A tyrosine on a β-strand is the landmark of this site, offering a partner both its ring and its backbone, with a loop and a short helical stretch nearby. The target is a halobacterial output domain-containing protein from Halobaculum, possibly just one domain of it, and the binder is a 122-residue nanobody.

Target sequence: MSPNTIHRIVSAVADKKGVPPEQLDPRLGEVVDPDSLTTVFKNTSGYVTFDYDGYTVTVGDDGTVDVERYR

Starting nanobody: EVQLVESGGGLVQPGGSLTLSCAASGFTASDYNNAWYRQAPGKKRELVAGIVGPSLLAYADSVKGRFTISRDNAKNSVYLQMNSLRAEDTAVYYCAAFPRGSHLDPGDADYWGQGTLVTVSS

Computed backbone of the complex, before any changes:
Amino acid sequence: MSPNTIHRIVSAVADKKGVPPEQLDPRLGEVVDPDSLTTVFKNTSGYVTFDYDGYTVTVGDDGTVDVERYR
Amino acid sequence: EVQLVESGGGLVQPGGSLTLSCAASGFTASDYNNAWYRQAPGKKRELVAGIVGPSLLAYADSVKGRFTISRDNAKNSVYLQMNSLRAEDTAVYYCAAFPRGSHLDPGDADYWGQGTLVTVSS
């Protein structure tokens, strides 16, 4: 797993919430297993999506992160 | 006895829709990571969609925006909604269950269904 992908997710959600990344609650690791984010694409190209604190997060296999408000 | 049984396959025109169902018996589907794979003749079995843990959904790029995986815990069943079907979606579709700590690699599955054929043809 790329540490950059985890940081991109945390930064993108923190930006949407208007808080510093270190103040996110819940923490990303409490919502998803970070190892799962990096390994699901070993044998395919694809994307993952999950809900995080009222947002829908989509992460591509190139590390691209999209965050939209859940509603 | 432990089983995964797929249903819902068939012949459909391009642009059409199908819903595949995977009924689990002998175990609780939500205790596992669940996935749909497909295999066209002469090709490797490939991941289509998966549920990892309680809420992480994974999809192959080839099905982006067209397929949705879901699980109904009350029915102990996993579903694949397939919309905007194309000829290249023609394959045998398999559901599989993986131990919660594992990755969605075909060799790690504890259980596989027998498969259901989807044919997309004009």
């Amino acid at each position: 797993m790329s540490p950059n992908t985890i940081h991109r997710i945390v930064s993108a959600v923190a930006d949407k919430k208007g808080v510093p990344p270190e103040q996110l609650d819940p923490r990303l690791g409490e919502v998803v297993d970070p190892d799962s984010l990096t390994t699901v694409f070993k044998n395919t190209s694809g994307y993952v999506t999950f809900d995080y604190d009222g947002y829908t997060v989509t992460v591509g296999d190139d590390g691209t992160v999209d965050v939209e408000r859940y509603r | 006895e432990v089983q995964l049984v797929e249903s819902g396959g068939g012949l459909v025109q391009p642009g059409g829709s199908l819903t595949l169902s995977c009924a689990a018996s002998g175990f609780t589907a939500s205790d596992y990571n669940n996935a749909w794979y497909r295999q066209a003749p002469g090709k490797k079995r490939e991941l289509v969609a998966g549920i990892v843990g309680p809420s992480l959904l994974a999809y192959a790029d080839s099905v982006k925006g067209r397929f949705t995986i879901s699980r109904d815990n009350a029915k102990n069943s996993v579903y694949l909604q397939m919309n905007s079907l194309r000829a290249e979606d023609t394959a045998v579709y398999y559901c599989a269950a993986f131990p919660r700590g594992s990755h969605l690699d075909p060799g790690d599955a504890d259980y596989w269904g027998q498969g259901t054929l989807v044919t997309v043809s004009s």

All structures and binding outcomes here are computed, not measured at the bench. Numbering runs sequentially along each chain and follows no antibody scheme.

At the start, Leu57 and Tyr59 of the binder's CDR2 form backbone hydrogen bonds with target Thr49 and Tyr47, the landmark tyrosine. CDR3 meets the target around Thr39 and Val40. Each design is made from, and compared with, the best so far: the incumbent.

## Design 1: S55M

Ser55 in CDR2 only grazes target Val31, Thr49 and Phe50. The prediction for S55M is a neutral change. Methionine settles against Val31, but this hydrophobic contact seems to add little, and serine stays.

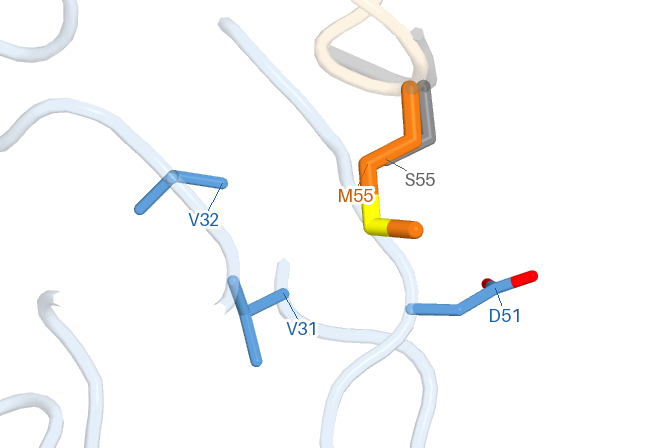
S55M near target Val31, Val32 and Asp51, with the old side chain gray, the new one orange and target residues blue. The close-ups each come from a single predicted structure, whose polar contacts are dashed; the discussion ignores those that don't recur across predictions.

## Design 2: A58Y

Ala58 in CDR2 brushes target Val40, Tyr47 and Val48. Swap in A58Y and the binder is predicted to bind much like the incumbent. Tyrosine lies against target Val40, Phe41, Thr44, Ser45, Gly46 and Val48 and hydrogen-bonds to the Ser45 backbone, while binder Asp61 loses its backbone bond to Ser45. Gains and losses may cancel, and alanine is retained.

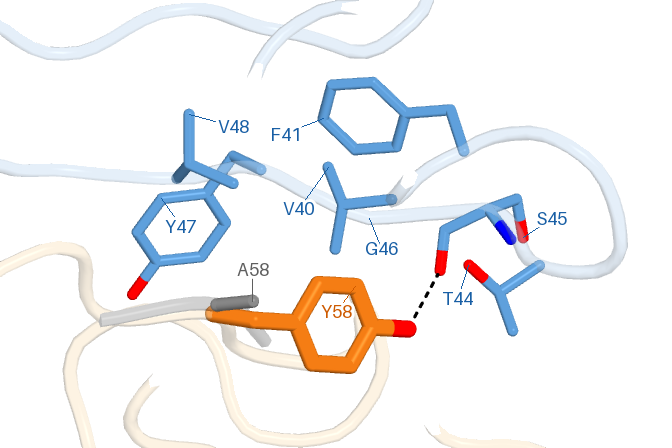
A58Y among target Val40, Phe41 and Thr44 through Val48.

## Design 3: A58S and Y59I

This design changes the lightly engaged Ala58 along with binder Tyr59, which rests against target Tyr47 and pairs with its backbone. Once A58S and Y59I are in place, the binder is predicted to bind more loosely. No reliable pose emerges. Losing the aromatic ring may matter, but neither substitution is isolated, and both are dropped.

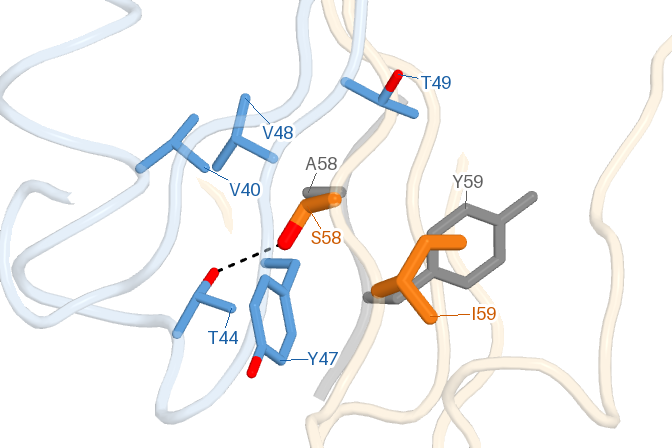
A58S and Y59I with target Val40, Thr44, Tyr47, Val48 and Thr49.

## Design 4: V52S and Y59R

In CDR2, Val52 just reaches target Ser36, while Tyr59 leans on target Tyr47. Carrying V52S and Y59R, the binder forms a weaker predicted interaction than the incumbent, which stands. The variant's placement is uncertain. Flexible, charged arginine may be a poor replacement for the ring, though losing the valine could also contribute.

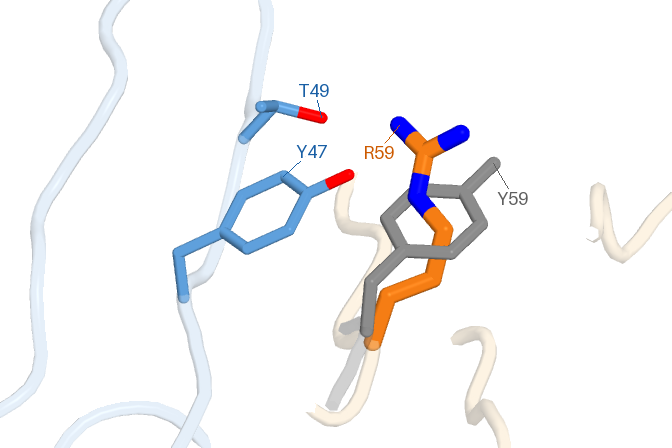
Y59R beside target Tyr47 and Thr49.

## Design 5: L56K

Leu56 in CDR2 nestles against target Ser36, Leu37, Val48 and Phe50. For L56K the computed result is a large setback, so leucine remains. There is no trustworthy pose to inspect, but a charge probably sits badly in this mostly hydrophobic patch.

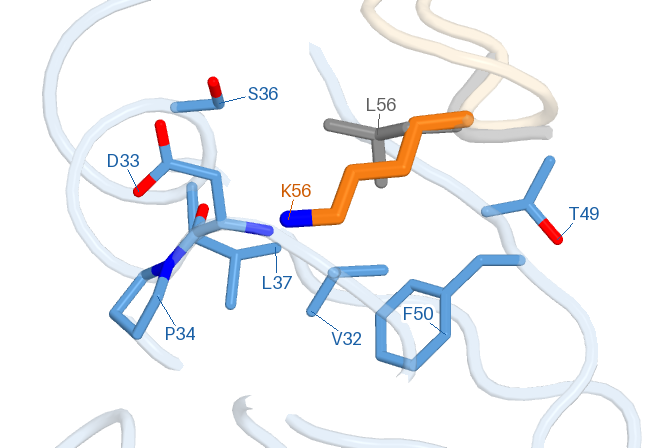
L56K laid onto the earlier design's pose, near target Val32, Ser36, Leu37 and Phe50.

## Design 6: H103R

His103 in CDR3 lies against target Thr39 and hydrogen-bonds to it. Swap in H103R and predicted binding ends up about level with the incumbent's. Arginine contacts target Thr39 and Lys42 without that hydrogen bond, suggesting the bond is dispensable. The incumbent is unchanged.

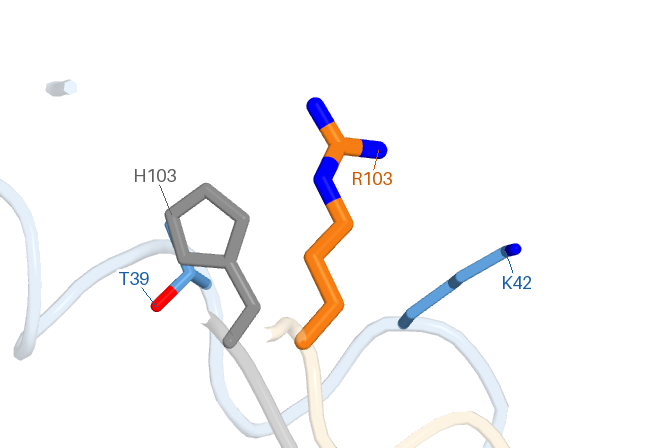
H103R with target Thr39 and Lys42.

## Design 7: H103T

The same histidine, bonded to target Thr39, now becomes a small, branched polar residue. With H103T in place, the binder is expected to bind about as before, and the incumbent holds. Threonine touches target Lys42 instead. Binder Tyr59 gains contact with target Thr49 as binder Asp61 loses its backbone bond to target Ser45, apparently an even trade.

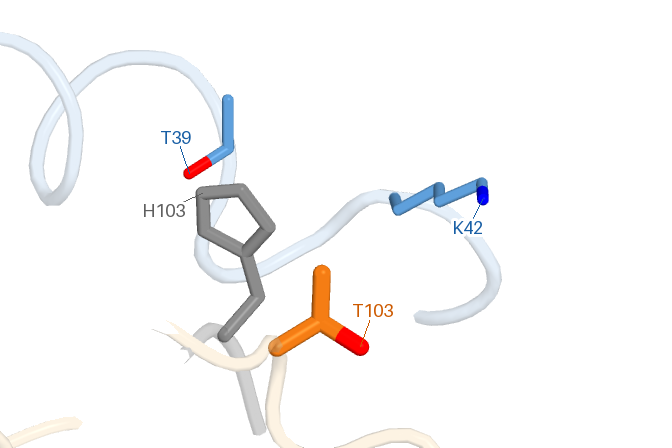
H103T beside target Thr39 and Lys42.

## Design 8: L56F and Y59D

Binder Leu56 occupies the patch around target Leu37, Val48 and Phe50, and binder Tyr59 adjoins target Tyr47. Carrying L56F and Y59D, the binder has a far weaker predicted interaction, and neither is kept. The complex cannot be modelled with confidence. Phenylalanine may crowd the patch, aspartate may be a poor neighbour for Tyr47, or both.

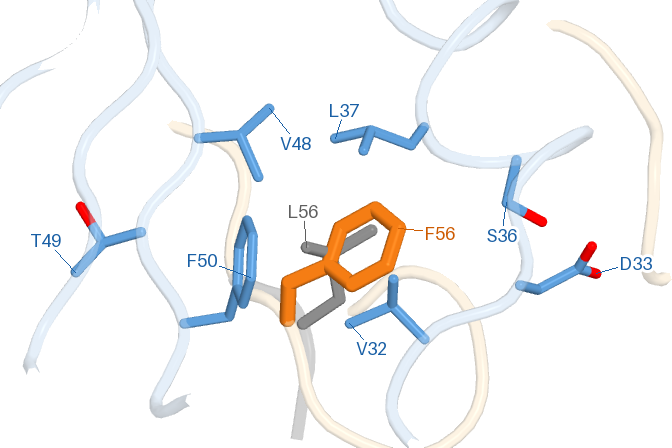
L56F amid target Val32, Ser36, Leu37, Val48 and Phe50.

## Design 9: Y59F and G107E

Binder Tyr59 pairs with target Tyr47, whereas Gly107 in CDR3 makes no lasting target contact. Together, Y59F and G107E are a predicted improvement, and this design becomes the incumbent.

Phenylalanine preserves the packing and backbone bond with Tyr47, so the hydroxyl seems unnecessary. Glu107 only skims target Asn43. Binder His103 gains contact with target Lys42, while binder Asp61 loses its backbone bond to target Ser45 and its contact with Gly46. Neither substitution can be credited alone.

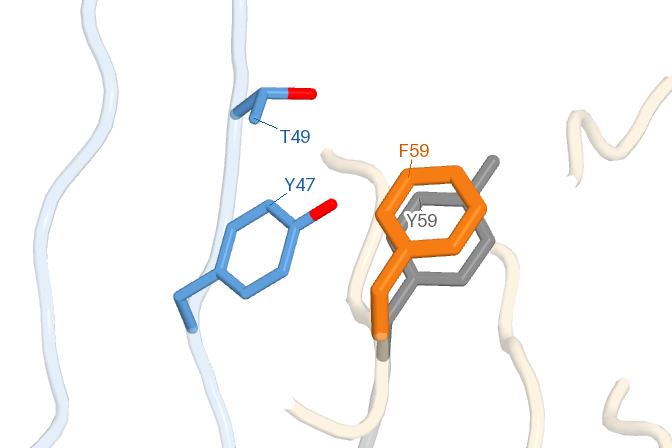
Y59F next to target Tyr47 and Thr49.

## Design 10: L104H

In the incumbent, Leu104 of CDR3 sits against target Val40, and their backbones share a hydrogen bond. Swap in L104H and the nanobody ends up a weaker binder in the prediction. Histidine loses both interactions and merely brushes target Asn43. Leucine, which stays, probably suits the nonpolar valine better and helps align the backbone.

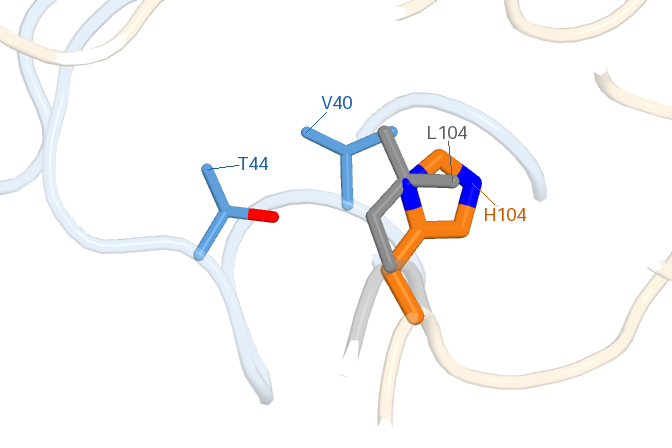
L104H near target Val40 and Thr44.

## Design 11: H103S

Binder His103 now contacts target Thr39 and Lys42 and hydrogen-bonds to the Thr39 backbone. Once H103S is introduced, the binder is predicted to bind more tightly, and the substitution is carried forward. Serine keeps the Lys42 contact, and binder Asp105 also comes to lie against that lysine. A very small residue may let CDR3 settle better, although threonine, also small, is neutral in the starting background.

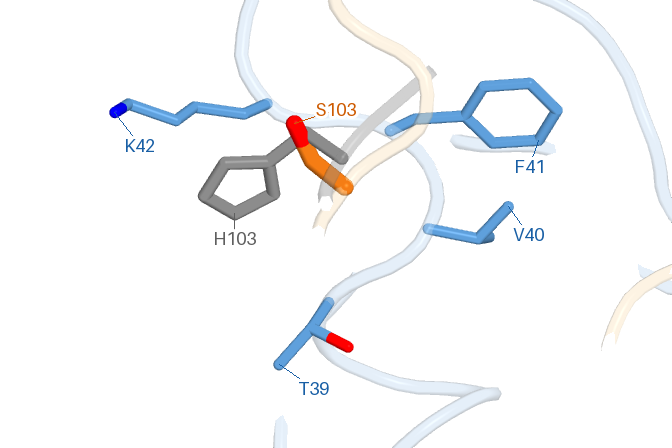
H103S alongside target Thr39, Val40, Phe41 and Lys42.

## Design 12: F98L

Phe98 in CDR3 has no persistent contact with the target. Carrying F98L, the binder forms a stronger predicted interaction and takes over as incumbent. Leucine makes no steady contact either, but binder Val52 now meets target Val40, and binder Asp105 leaves target Lys42. Direct contacts do not explain the gain, which may come from a change in loop shape.

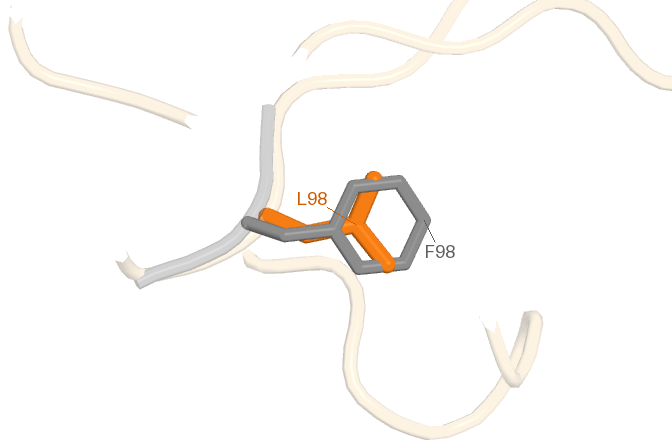
F98L, with no target residue close enough to be drawn.

## Design 13: L56K

In this incumbent, Leu56 is surrounded by target Val32, Ser36, Leu37, Val48 and Phe50. The prediction for L56K here is a severe setback, and it is discarded. Lysine retains only the Val48 and Phe50 contacts, consistent with a patch that prefers a branched hydrocarbon to a charged chain.

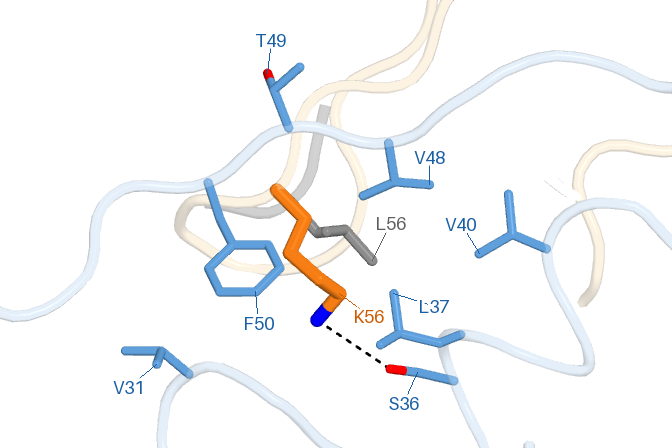
L56K among target Ser36, Leu37, Val40, Val48 and Phe50.

## Design 14: S103L

Binder Ser103 now makes only glancing contact with target Thr39, Val40 and Lys42. Swap in S103L and predicted binding ends up far weaker, so serine stays.

Leucine presses against Thr39 and Lys42, and binder Asp61 regains target Gly46. However, binder Leu104 and Asp105 lose their hydrogen bonds to the backbones of target Val40 and Asn43, and framework Leu47 leaves target Phe41. Leucine probably displaces its neighbours. Size alone may not explain this, since arginine is tolerated in place of histidine in the starting design.

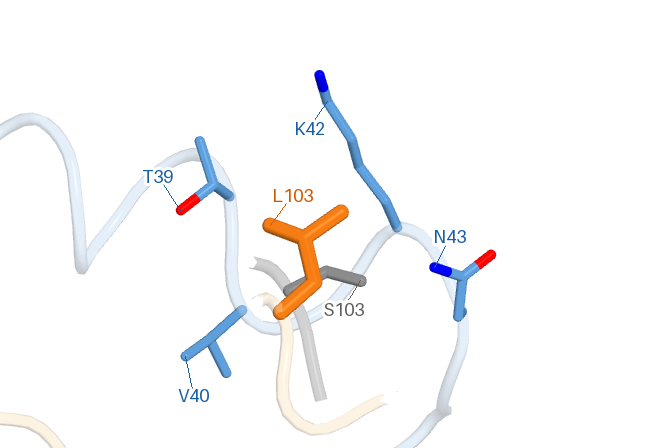
S103L with target Thr39, Val40, Lys42 and Asn43.

## Design 15: S103H and D105F

In CDR3, Ser103 lightly touches target Thr39, Val40 and Lys42, while Asp105 rests on target Asn43, hydrogen-bonding to its side chain and backbone. Once S103H and D105F are made, the binder is predicted to bind far more loosely, and neither is retained.

Histidine bonds to Thr39, and phenylalanine lies on Lys42 instead of Asn43. Binder Asp61 re-engages target Ser45, but binder Leu47, Val52 and Leu56 lose target Thr44, Val40 and Ser36, respectively. Giving up the Asn43 bonds and undoing H103S could both contribute.

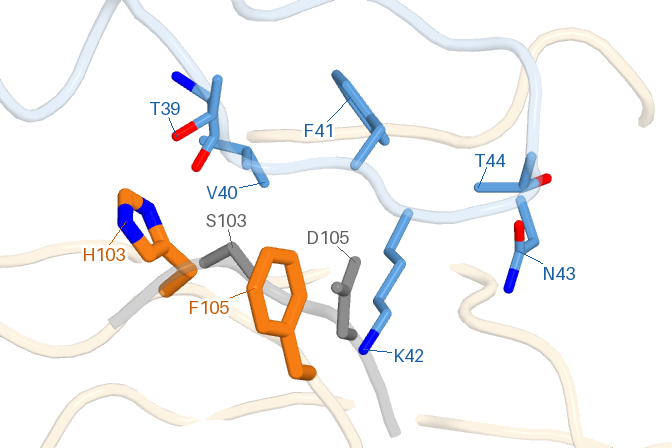
S103H and D105F along target Thr39 through Thr44.

## Design 16: D105R

Here binder Asp105, the hydrogen-bonding partner of target Asn43, changes alone. Carrying D105R, the binder forms a predicted interaction far weaker than the incumbent's. Arginine touches target Lys42 and Asn43 without those bonds, and framework Leu47 loses target Thr44. The likely costs are the missing hydrogen bonds and a positive charge beside Lys42. Aspartate stays.

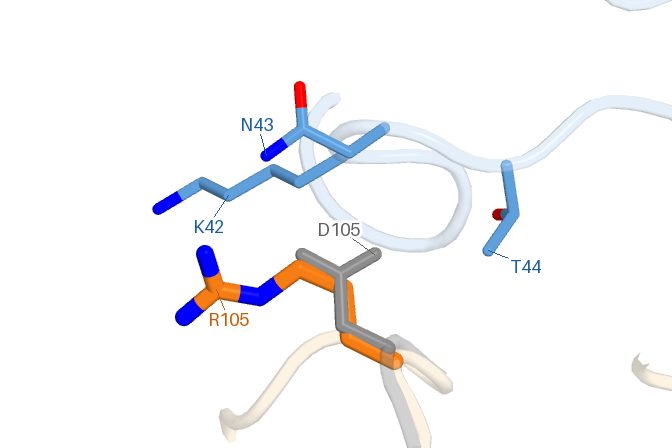
D105R beside target Lys42, Asn43 and Thr44.

## What the target asks of a binder

The best overall is design 12, which carries Y59F, F98L, H103S and G107E. Its interface is confidently modelled, and it is predicted to bind far better than the start.

Final nanobody: EVQLVESGGGLVQPGGSLTLSCAASGFTASDYNNAWYRQAPGKKRELVAGIVGPSLLAFADSVKGRFTISRDNAKNSVYLQMNSLRAEDTAVYYCAALPRGSSLDPEDADYWGQGTLVTVSS

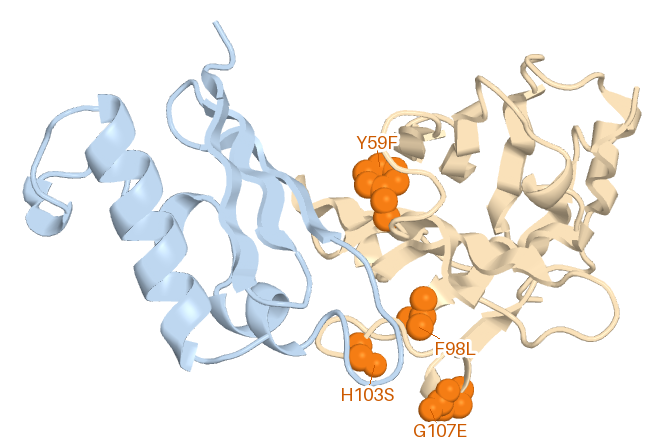
The final complex, with the target pale blue, the binder pale orange and side chains that differ from the start as orange spheres.

The predictions favor a CDR2 whose residues 57 and 59 pair, backbone to backbone, with target Thr49 and Tyr47, while Leu56 fills the hydrophobic patch around target Leu37, Val48 and Phe50. An aromatic ring seems preferred at binder position 59, though it is never varied alone. Extra bulk at 55 or 58 adds contact without predicted benefit.

In CDR3, they favor a small serine at 103, a hydrophobic leucine at 104 against target Val40, and an aspartate at 105 to accept hydrogen bonds from target Asn43. Binder Leu98 appears to help indirectly, and the role of Glu107 is unresolved. On the binder, they argue against lysine at 56, leucine at 103, histidine at 104, and arginine or possibly phenylalanine at 105.